The target was the ribosomal subunit interface protein from Flavobacteriales.

Its sequence: MNYQIQSIHFSLNKKLKFLINKKINKLLSINERINSVSVYMKIEKKSTFNNKLIEIKLNAPNFKFFAKKQANSFEKSVDLVFRALRKQILKIK

The starting nanobody, numbered sequentially rather than by an antibody scheme: DVQLVESGGGLVQAGGSLRLSCAASGFRLSHYILYWGRQAPGKGREWVSGIGNVFDTTYYADSVKGRFTISRDNAKNTLYLQMNNLKPEDTALYYCARPVDGDGDRAYWGQGTQVTVSS

Here is the predicted structure of the unmutated complex.
């Protein structure tokens, strides 16, 4: 399993790290063939509203899953990304 | 089968140290968040420490910060708790746990290992 994590121009607090870690582990439990996780997180400086962006890419043999979502909080953004990725993973199996 | 087996407990004098081990089988530690918890006689279970797998972040209850260190060895599929400067109030049955995704109160548990700290 390969994890690549990047937060742009901010530091994640421990509570948010834990939430994101739990959501990712739920996705991994659905498809045991996933072997790579990339997480990209950013605060968009152009706006003070809906500026918490999360992008997650999951790789498995012959499949890639990708979602990018933006909301007023990283908590909501990760929930939106989780829902989108879960839907993609469930479609193929 | 998911199985967690704790070891390394025993009787130790206050100020002493112990290292607990939790051998996991039926799953890879690198794929899960893991906890140490404890239960003193006549008390409820207390969360002690946790370690993430994605962010590799360690977490501690205020009562053990600076004294206990959680770690894991993915090659040995083993979780550790280094306990330093032990106090009589640390006396408890110590267990490791893997939480069940989607259910905050449920976990796979070990049977535990007894730690007794005498003055």
């Amino acid at each position: 399993m390969n994890y690549q994590i990047q937060s742009i121009h901010f530091s994640l607090n421990k509570k948010l790290k834990f939430l994101i870690n739990k959501k990712i582990n739920k996705l991994l439990s659905i498809n045991e063939r996933i072997n790579s996780v990339s997480v990209y997180m950013k605060i968009e400086k152009k706006s003070t509203f809906n500026n918490k962006l999360i992008e997650i890419k999951l790789n498995a043999p012959n499949f890639k899953f990708f979602a990018k979502k933006q909301a007023n909080s990283f908590e909501k953004s990760v929930d939106l990304v989780f829902r989108a990725l879960r839907k993609q993973i469930l479609k193929i199996k | 089968d998911v199985q967690l087996v704790e070891s390394g407990g025993g009787l130790v004098q206050a100020g002493g140290s112990l290292r607990l081990s939790c051998a996991a089988s039926g799953f890879r530690l690198s794929h899960y968040i893991l906890y140490w918890g404890r239960q003193a006689p006549g008390k409820g279970r207390e969360w002690v420490s946790g370690i993430g797998n994605v962010f590799d972040t360690t977490y501690y209850a205020d009562s053990v910060k600076g004294r206990f260190t959680i770690s894991r060895d993915n090659a040995k599929n083993t979780l550790y708790l280094q306990m330093n400067n032990l106090k009589p109030e640390d006396t408890a049955l110590y267990y490791c746990a893997r939480p069940v995704d989607g259910d905050g109160d449920r976990a796979y548990w070990g049977q535990g290992t007894q730690v007794t700290v005498s003055s």

Every structure and every change in binding you will meet here came from prediction, not measurement.

When we made D101L in this binder, predicted binding to the target went down sharply. D101, in CDR3, had rested against the target's K26, and with leucine there the complex could not be modelled reliably. An acidic side chain plausibly suited that positively charged neighbour better than a greasy one. The starting design remained the incumbent, our best so far.

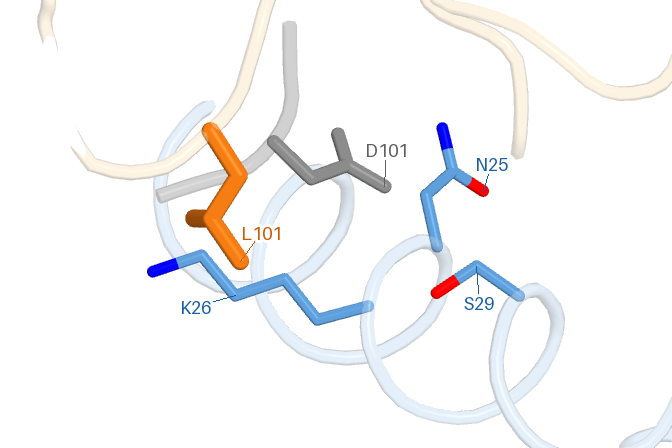
D101L laid onto the earlier design's pose, with the old side chain in gray, the new one in orange, and target residues N25, K26 and S29 in blue. Dashes in these pictures mark polar contacts in a single prediction; the discussion ignores those that don't recur across predictions.

V54S, in CDR2, likely gave a far poorer binder than the incumbent. The valine had nestled against the target's Y3, N21 and I24, with a backbone hydrogen bond to N21. The mutant found no convincing placement. Serine could in principle offer the same backbone bond, so the probable cost was valine's branched, nonpolar surface.

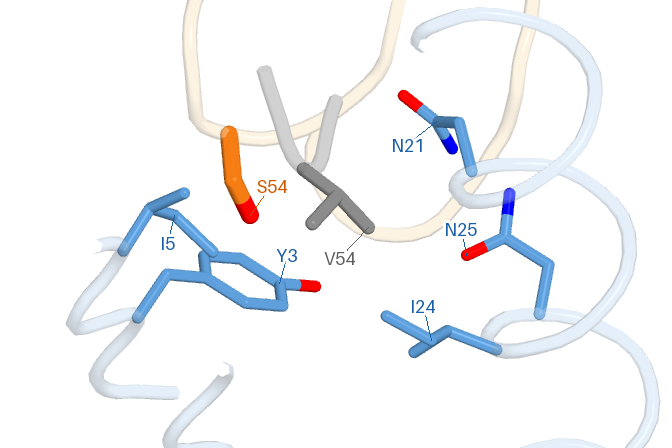
V54S superimposed on the earlier pose, among target residues Y3, I5, N21, I24 and N25.

The predicted effect of Y32H on affinity was beneficial. This CDR1 position only grazed the target's N25, whether it held tyrosine or histidine, and elsewhere the binder's D101 stopped leaning on target K26. Those contacts did not explain the gain. The mutant became the incumbent, and we carried H32 forward.

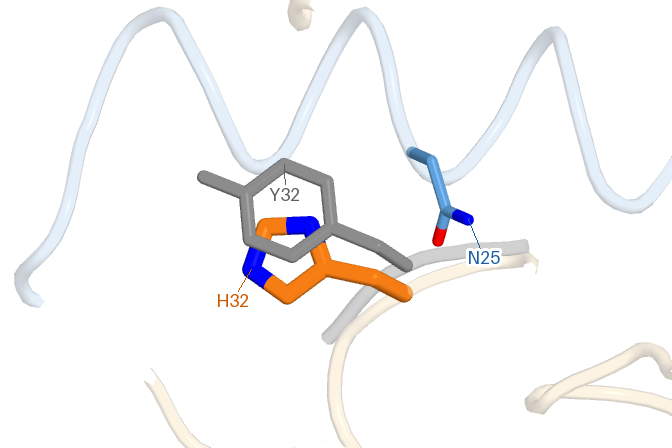
Y32H beside target residue N25.

When we made D101G, modelled binding went down. In this incumbent the aspartate only brushed the target's N25 and S29, and glycine kept no lasting contact at all. So little contact was lost that the cause may have lain in the missing charge or a looser CDR3. We kept D101.

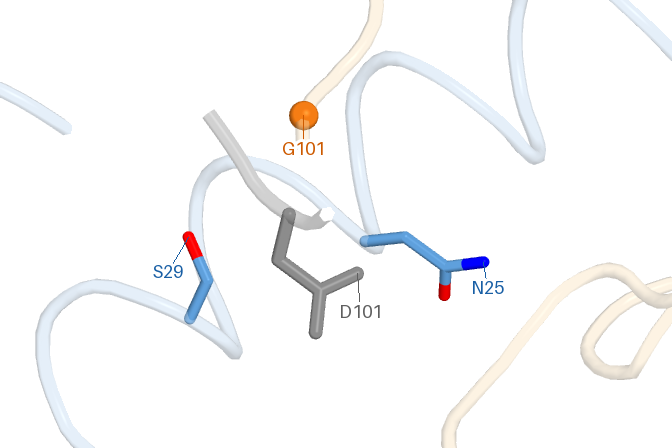
D101G near target residues N25 and S29.

F55Y likely made a far poorer binder than the incumbent. This CDR2 phenylalanine had sat among the target's I5, L12, K17, I20 and M41, a largely hydrophobic pocket between helix and strands. With tyrosine, no dependable complex emerged. The only addition was a hydroxyl, which I suspect found neither room nor a hydrogen-bonding partner there.

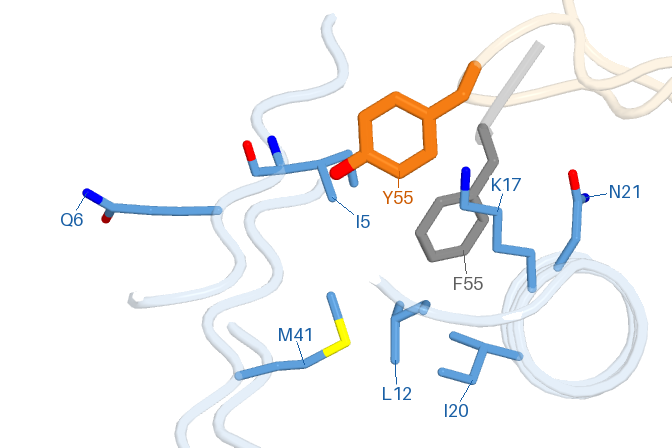
F55Y laid onto the earlier pose, with target residues including I5, L12, K17, I20 and M41.

The expected effect of T57L on affinity was strongly detrimental. Threonine, in CDR2, had lain against the target's K14, whereas leucine met K17 and F18. Meanwhile the binder's T58 lost its backbone hydrogen bond to target K14, and the binder's Y59 lost its packing against that lysine. The new contacts apparently did not repay the disturbance to these neighbours.

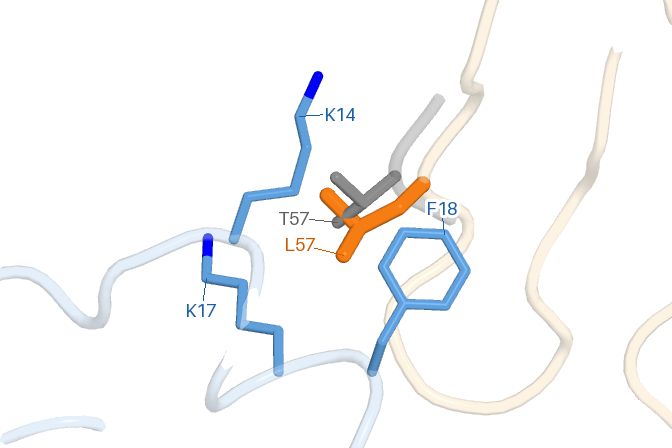
T57L with target residues K14, K17 and F18.

When we made T57Q instead, predicted binding fell steeply. Threonine's contact with the target's K14 gave way to a complex too uncertain to read. The longer glutamine may have been hard to accommodate in this version of the binder, though no contacts could confirm that. T57 stayed.

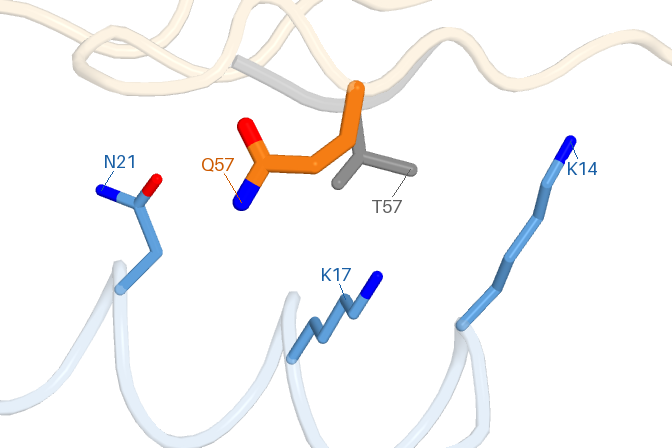
T57Q superimposed on the earlier pose, near target residues K14, K17 and N21.

G102Y, in CDR3, likely gave a better binder than the incumbent. Glycine had scarcely reached the target's K26. Tyrosine lay along K22, N25 and K26 on the target helix and hydrogen-bonded to N25, and the binder's D103 also came to rest against target K26. An aromatic ring can cover the hydrocarbon stems of lysines while its hydroxyl serves a polar partner, which seemed to suit this surface. We carried Y102 forward with H32.

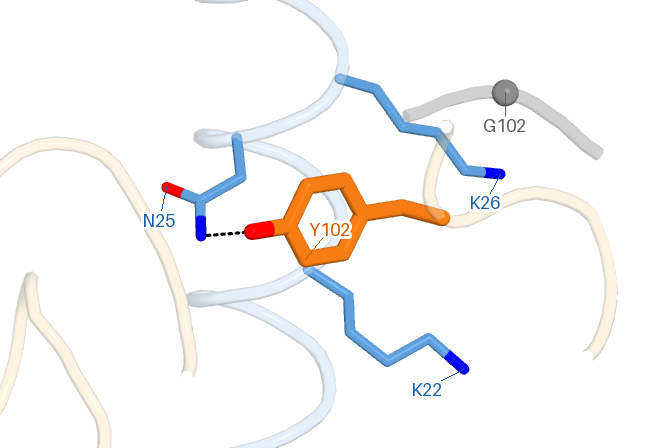
G102Y, with the old binder laid onto the new pose, beside target residues K22, N25 and K26.

The computed effect of G52L on affinity was beneficial. This CDR2 glycine had made only glancing contact with the target's N21, while leucine reached K17, F18 and N21. The binder's F55 gained packing against target N21 too, although its Y59 and D103 gave up packing against target F18 and K26, respectively. Leucine probably filled a gap over the helix that was worth more than those losses, and L52 joined the incumbent.

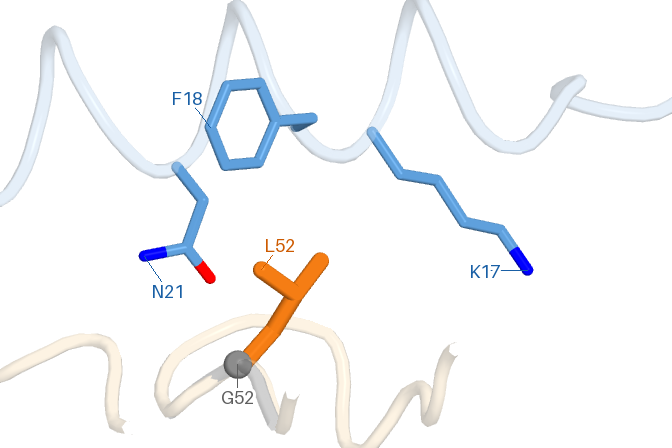
G52L with target residues K17, F18 and N21.

When we made Y102F, predicted binding went down. Tyrosine had engaged the target's K22, N25 and K26, but phenylalanine retained only K22. The hydrogen bond to target N25 disappeared, as did a salt bridge that the incumbent's D103 made with target K26. I would infer that the hydroxyl helped hold both the ring and the adjoining loop in place. We kept the tyrosine.

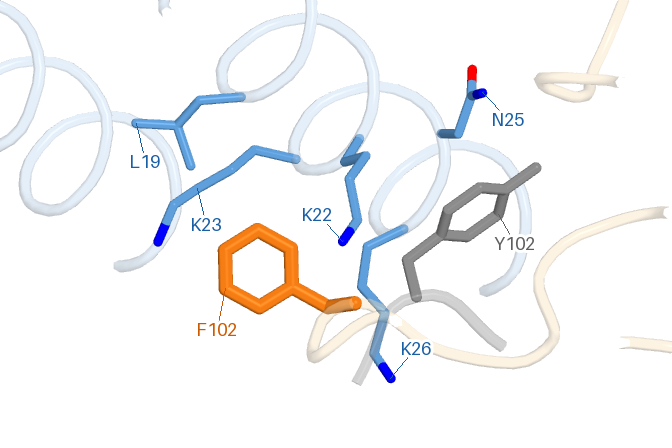
Y102F with target residues including K22, N25 and K26.

T57Q, now in a binder carrying L52 and Y102, was likely on par with the incumbent. Like threonine, glutamine lay against the target's K14 and K17. It added a hydrogen bond to K17, perhaps offsetting the loss of the backbone bond between binder T58 and target K14. Notice that the same mutation had fared far worse earlier, so its cost depended on the rest of the binder. We stayed with T57.

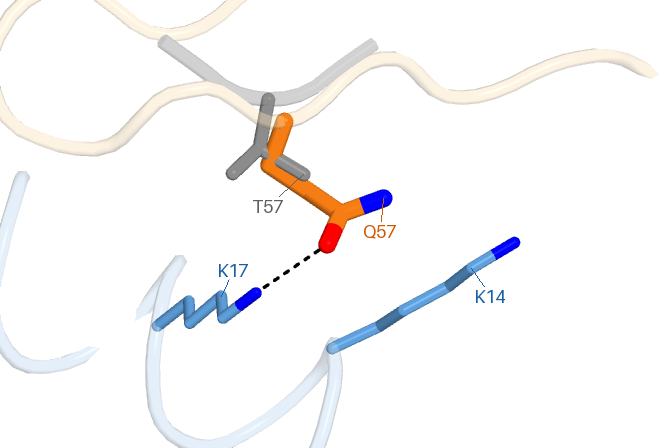
T57Q beside target residues K14 and K17.

The predicted effect of T57G on affinity was detrimental. Glycine gave up threonine's contacts with the target's K14 and K17. The binder's T58 and Y59 both lost their hydrogen bonds to target K14, although Y59 gained contact with target F18. A side chain at position 57 seemed to help steady this stretch of CDR2, and the incumbent stood.

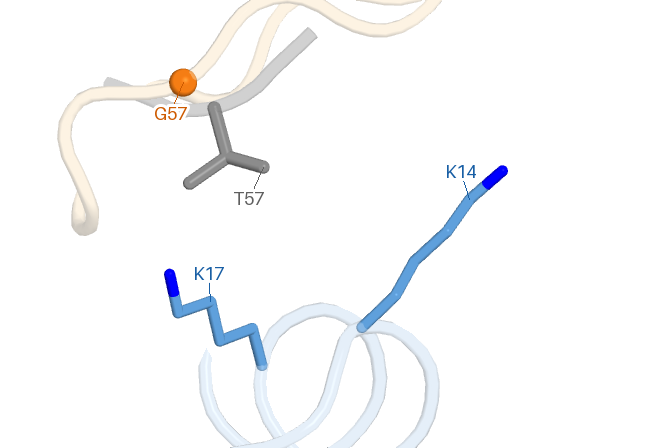
T57G beside target residues K14 and K17.

When we made H31Y, in CDR1, modelled binding stayed about where it was. Either ring rested on the target's M1 and L28, and tyrosine added a backbone hydrogen bond to target N25. Elsewhere, the binder's Y35 and P99 picked up target F18, and its Y102 picked up target K14. Against that, binder S30 lost its backbone bond to target Y3, and binder L52 came away from target F18 and N21. The gains and losses appeared to cancel, and we kept H31.

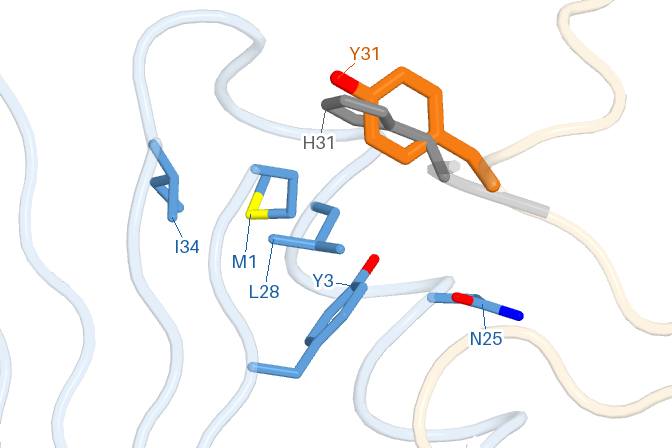
H31Y with target residues M1, Y3, N25, L28 and I34.

Y59H, in CDR2, likely left the binder level with the incumbent. Tyrosine had leaned on the target's K14 and hydrogen-bonded to its backbone. Histidine lacked that bond but touched both K14 and F18. Packing was also lost between binder I33 and target F18, binder F55 and target M41, and binder T57 and target K14. The contacts alone did not explain why this cost so little. Y59 was retained.

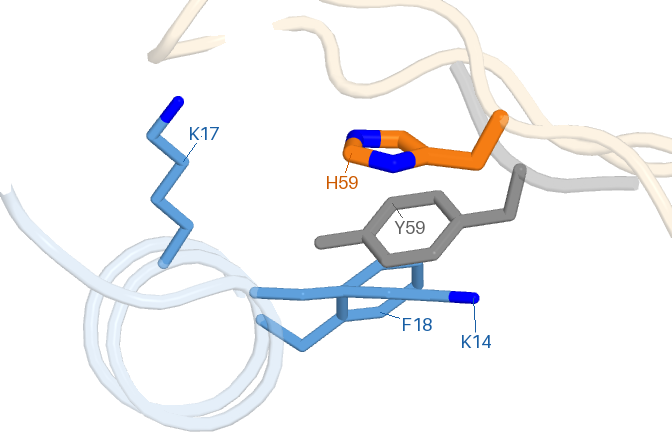
Y59H with target residues K14, K17 and F18.

The expected effect of N53W on affinity was severely detrimental. This CDR2 asparagine had hydrogen-bonded to the target's Y3, N21 and N25, with a backbone bond to N21 as well, linking a strand to the helix. The mutant could not be placed with any certainty. Tryptophan was probably too bulky, and it lacked the amide's ability to both donate and accept hydrogen bonds.

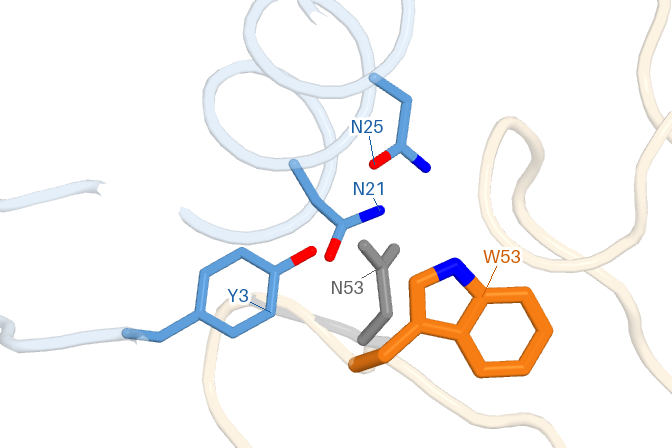
N53W with target residues Y3, N21 and N25.

When we made N53S, predicted binding also dropped a long way. Serine preserved the bonds to the target's N21 and N25 but missed Y3, and the binder's F55 lost touch with target M41. So being small and polar was not enough. Asparagine's reach to the target's Y3 may have mattered for seating the whole loop.

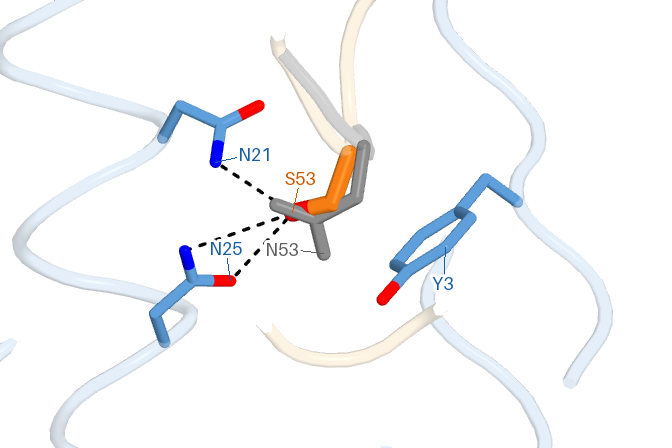
N53S with target residues Y3, N21 and N25.

F55Y, repeated with L52 and Y102 in place, again likely gave a far poorer binder than the incumbent. Phenylalanine had contacted the target's I5, L12, K17, I20, N21 and M41, with a backbone hydrogen bond to N21, and the tyrosine mutant yielded no trustworthy arrangement. Compare binder position 102, where the hydroxyl was favored: there it had a polar partner, while here it presumably faced mostly hydrocarbon.

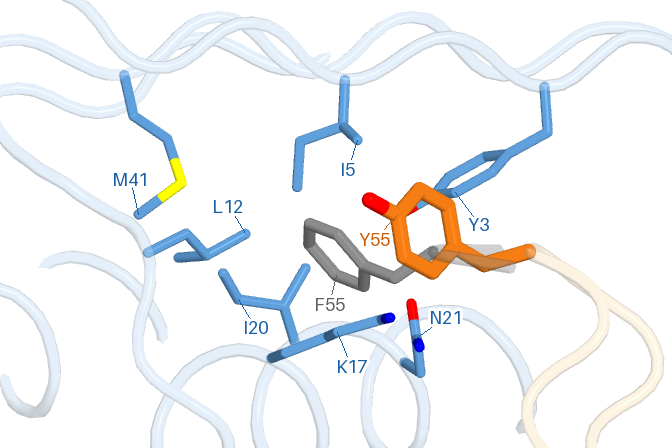
F55Y among target residues including I5, L12, K17, I20, N21 and M41.

No real effect on affinity was expected from H31F. Histidine had touched the target's M1 and L28, while phenylalanine touched only M1. Together with the tyrosine mutant, this suggested that position 31 accepted several kinds of ring without rewarding the swap. The incumbent was unchanged.

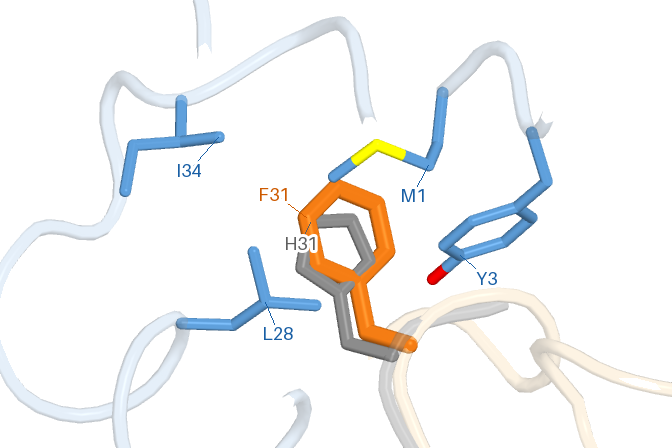
H31F with target residues M1, Y3, L28 and I34.

When we made N53Y, computed binding went down sharply. In place of asparagine's hydrogen bonds to the target's Y3, N21 and N25, we had no credible bound structure to inspect. As with tryptophan, a large ring seemed unable to stand in for a compact amide, and N53 stayed.

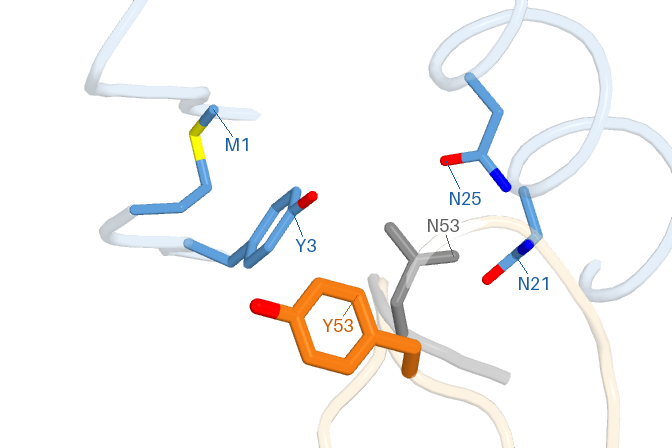
N53Y with target residues M1, Y3, N21 and N25.

The best design overall carried Y32H, G52L and G102Y. It was predicted to bind far better than the starting nanobody, and its interface was modelled with confidence.

Its sequence: DVQLVESGGGLVQAGGSLRLSCAASGFRLSHHILYWGRQAPGKGREWVSGILNVFDTTYYADSVKGRFTISRDNAKNTLYLQMNNLKPEDTALYYCARPVDYDGDRAYWGQGTQVTVSS

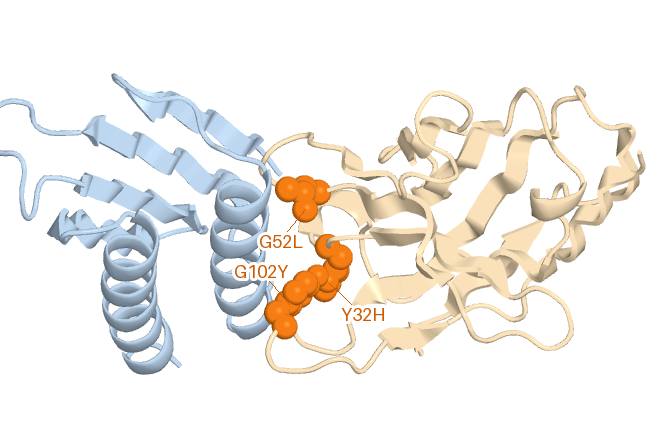
The whole final complex, with the target in pale blue, the binder in pale orange, and the side chains from Y32H, G52L and G102Y as orange spheres.

So what did this target want from a binder? The predictions favored a closely fitted CDR2 at the centre of the interface. That meant asparagine at 53 to bridge the target's Y3, N21 and N25, nonpolar valine at 54 against its Y3 and I24, and phenylalanine at 55 in the pocket lined by its I5, L12, I20 and M41. Around that core, they favored side chains where glycines had left the target helix uncovered: leucine at 52 over the target's K17, F18 and N21, and tyrosine at 102, hydroxyl included, along its K22, N25 and K26. They also preferred histidine to tyrosine at 32 and kept aspartate at 101, for reasons the contacts left unclear.

There was more freedom at the edges, where binder position 31 accepted other aromatic rings and 59 accepted histidine. Threonine was the safest choice at 57, with glutamine tolerated only once L52 and Y102 were present. What the predictions told us to avoid was serine or a large ring at 53, serine at 54, an added hydroxyl at 55, a missing hydroxyl at 102, and leucine or glycine at either 57 or 101.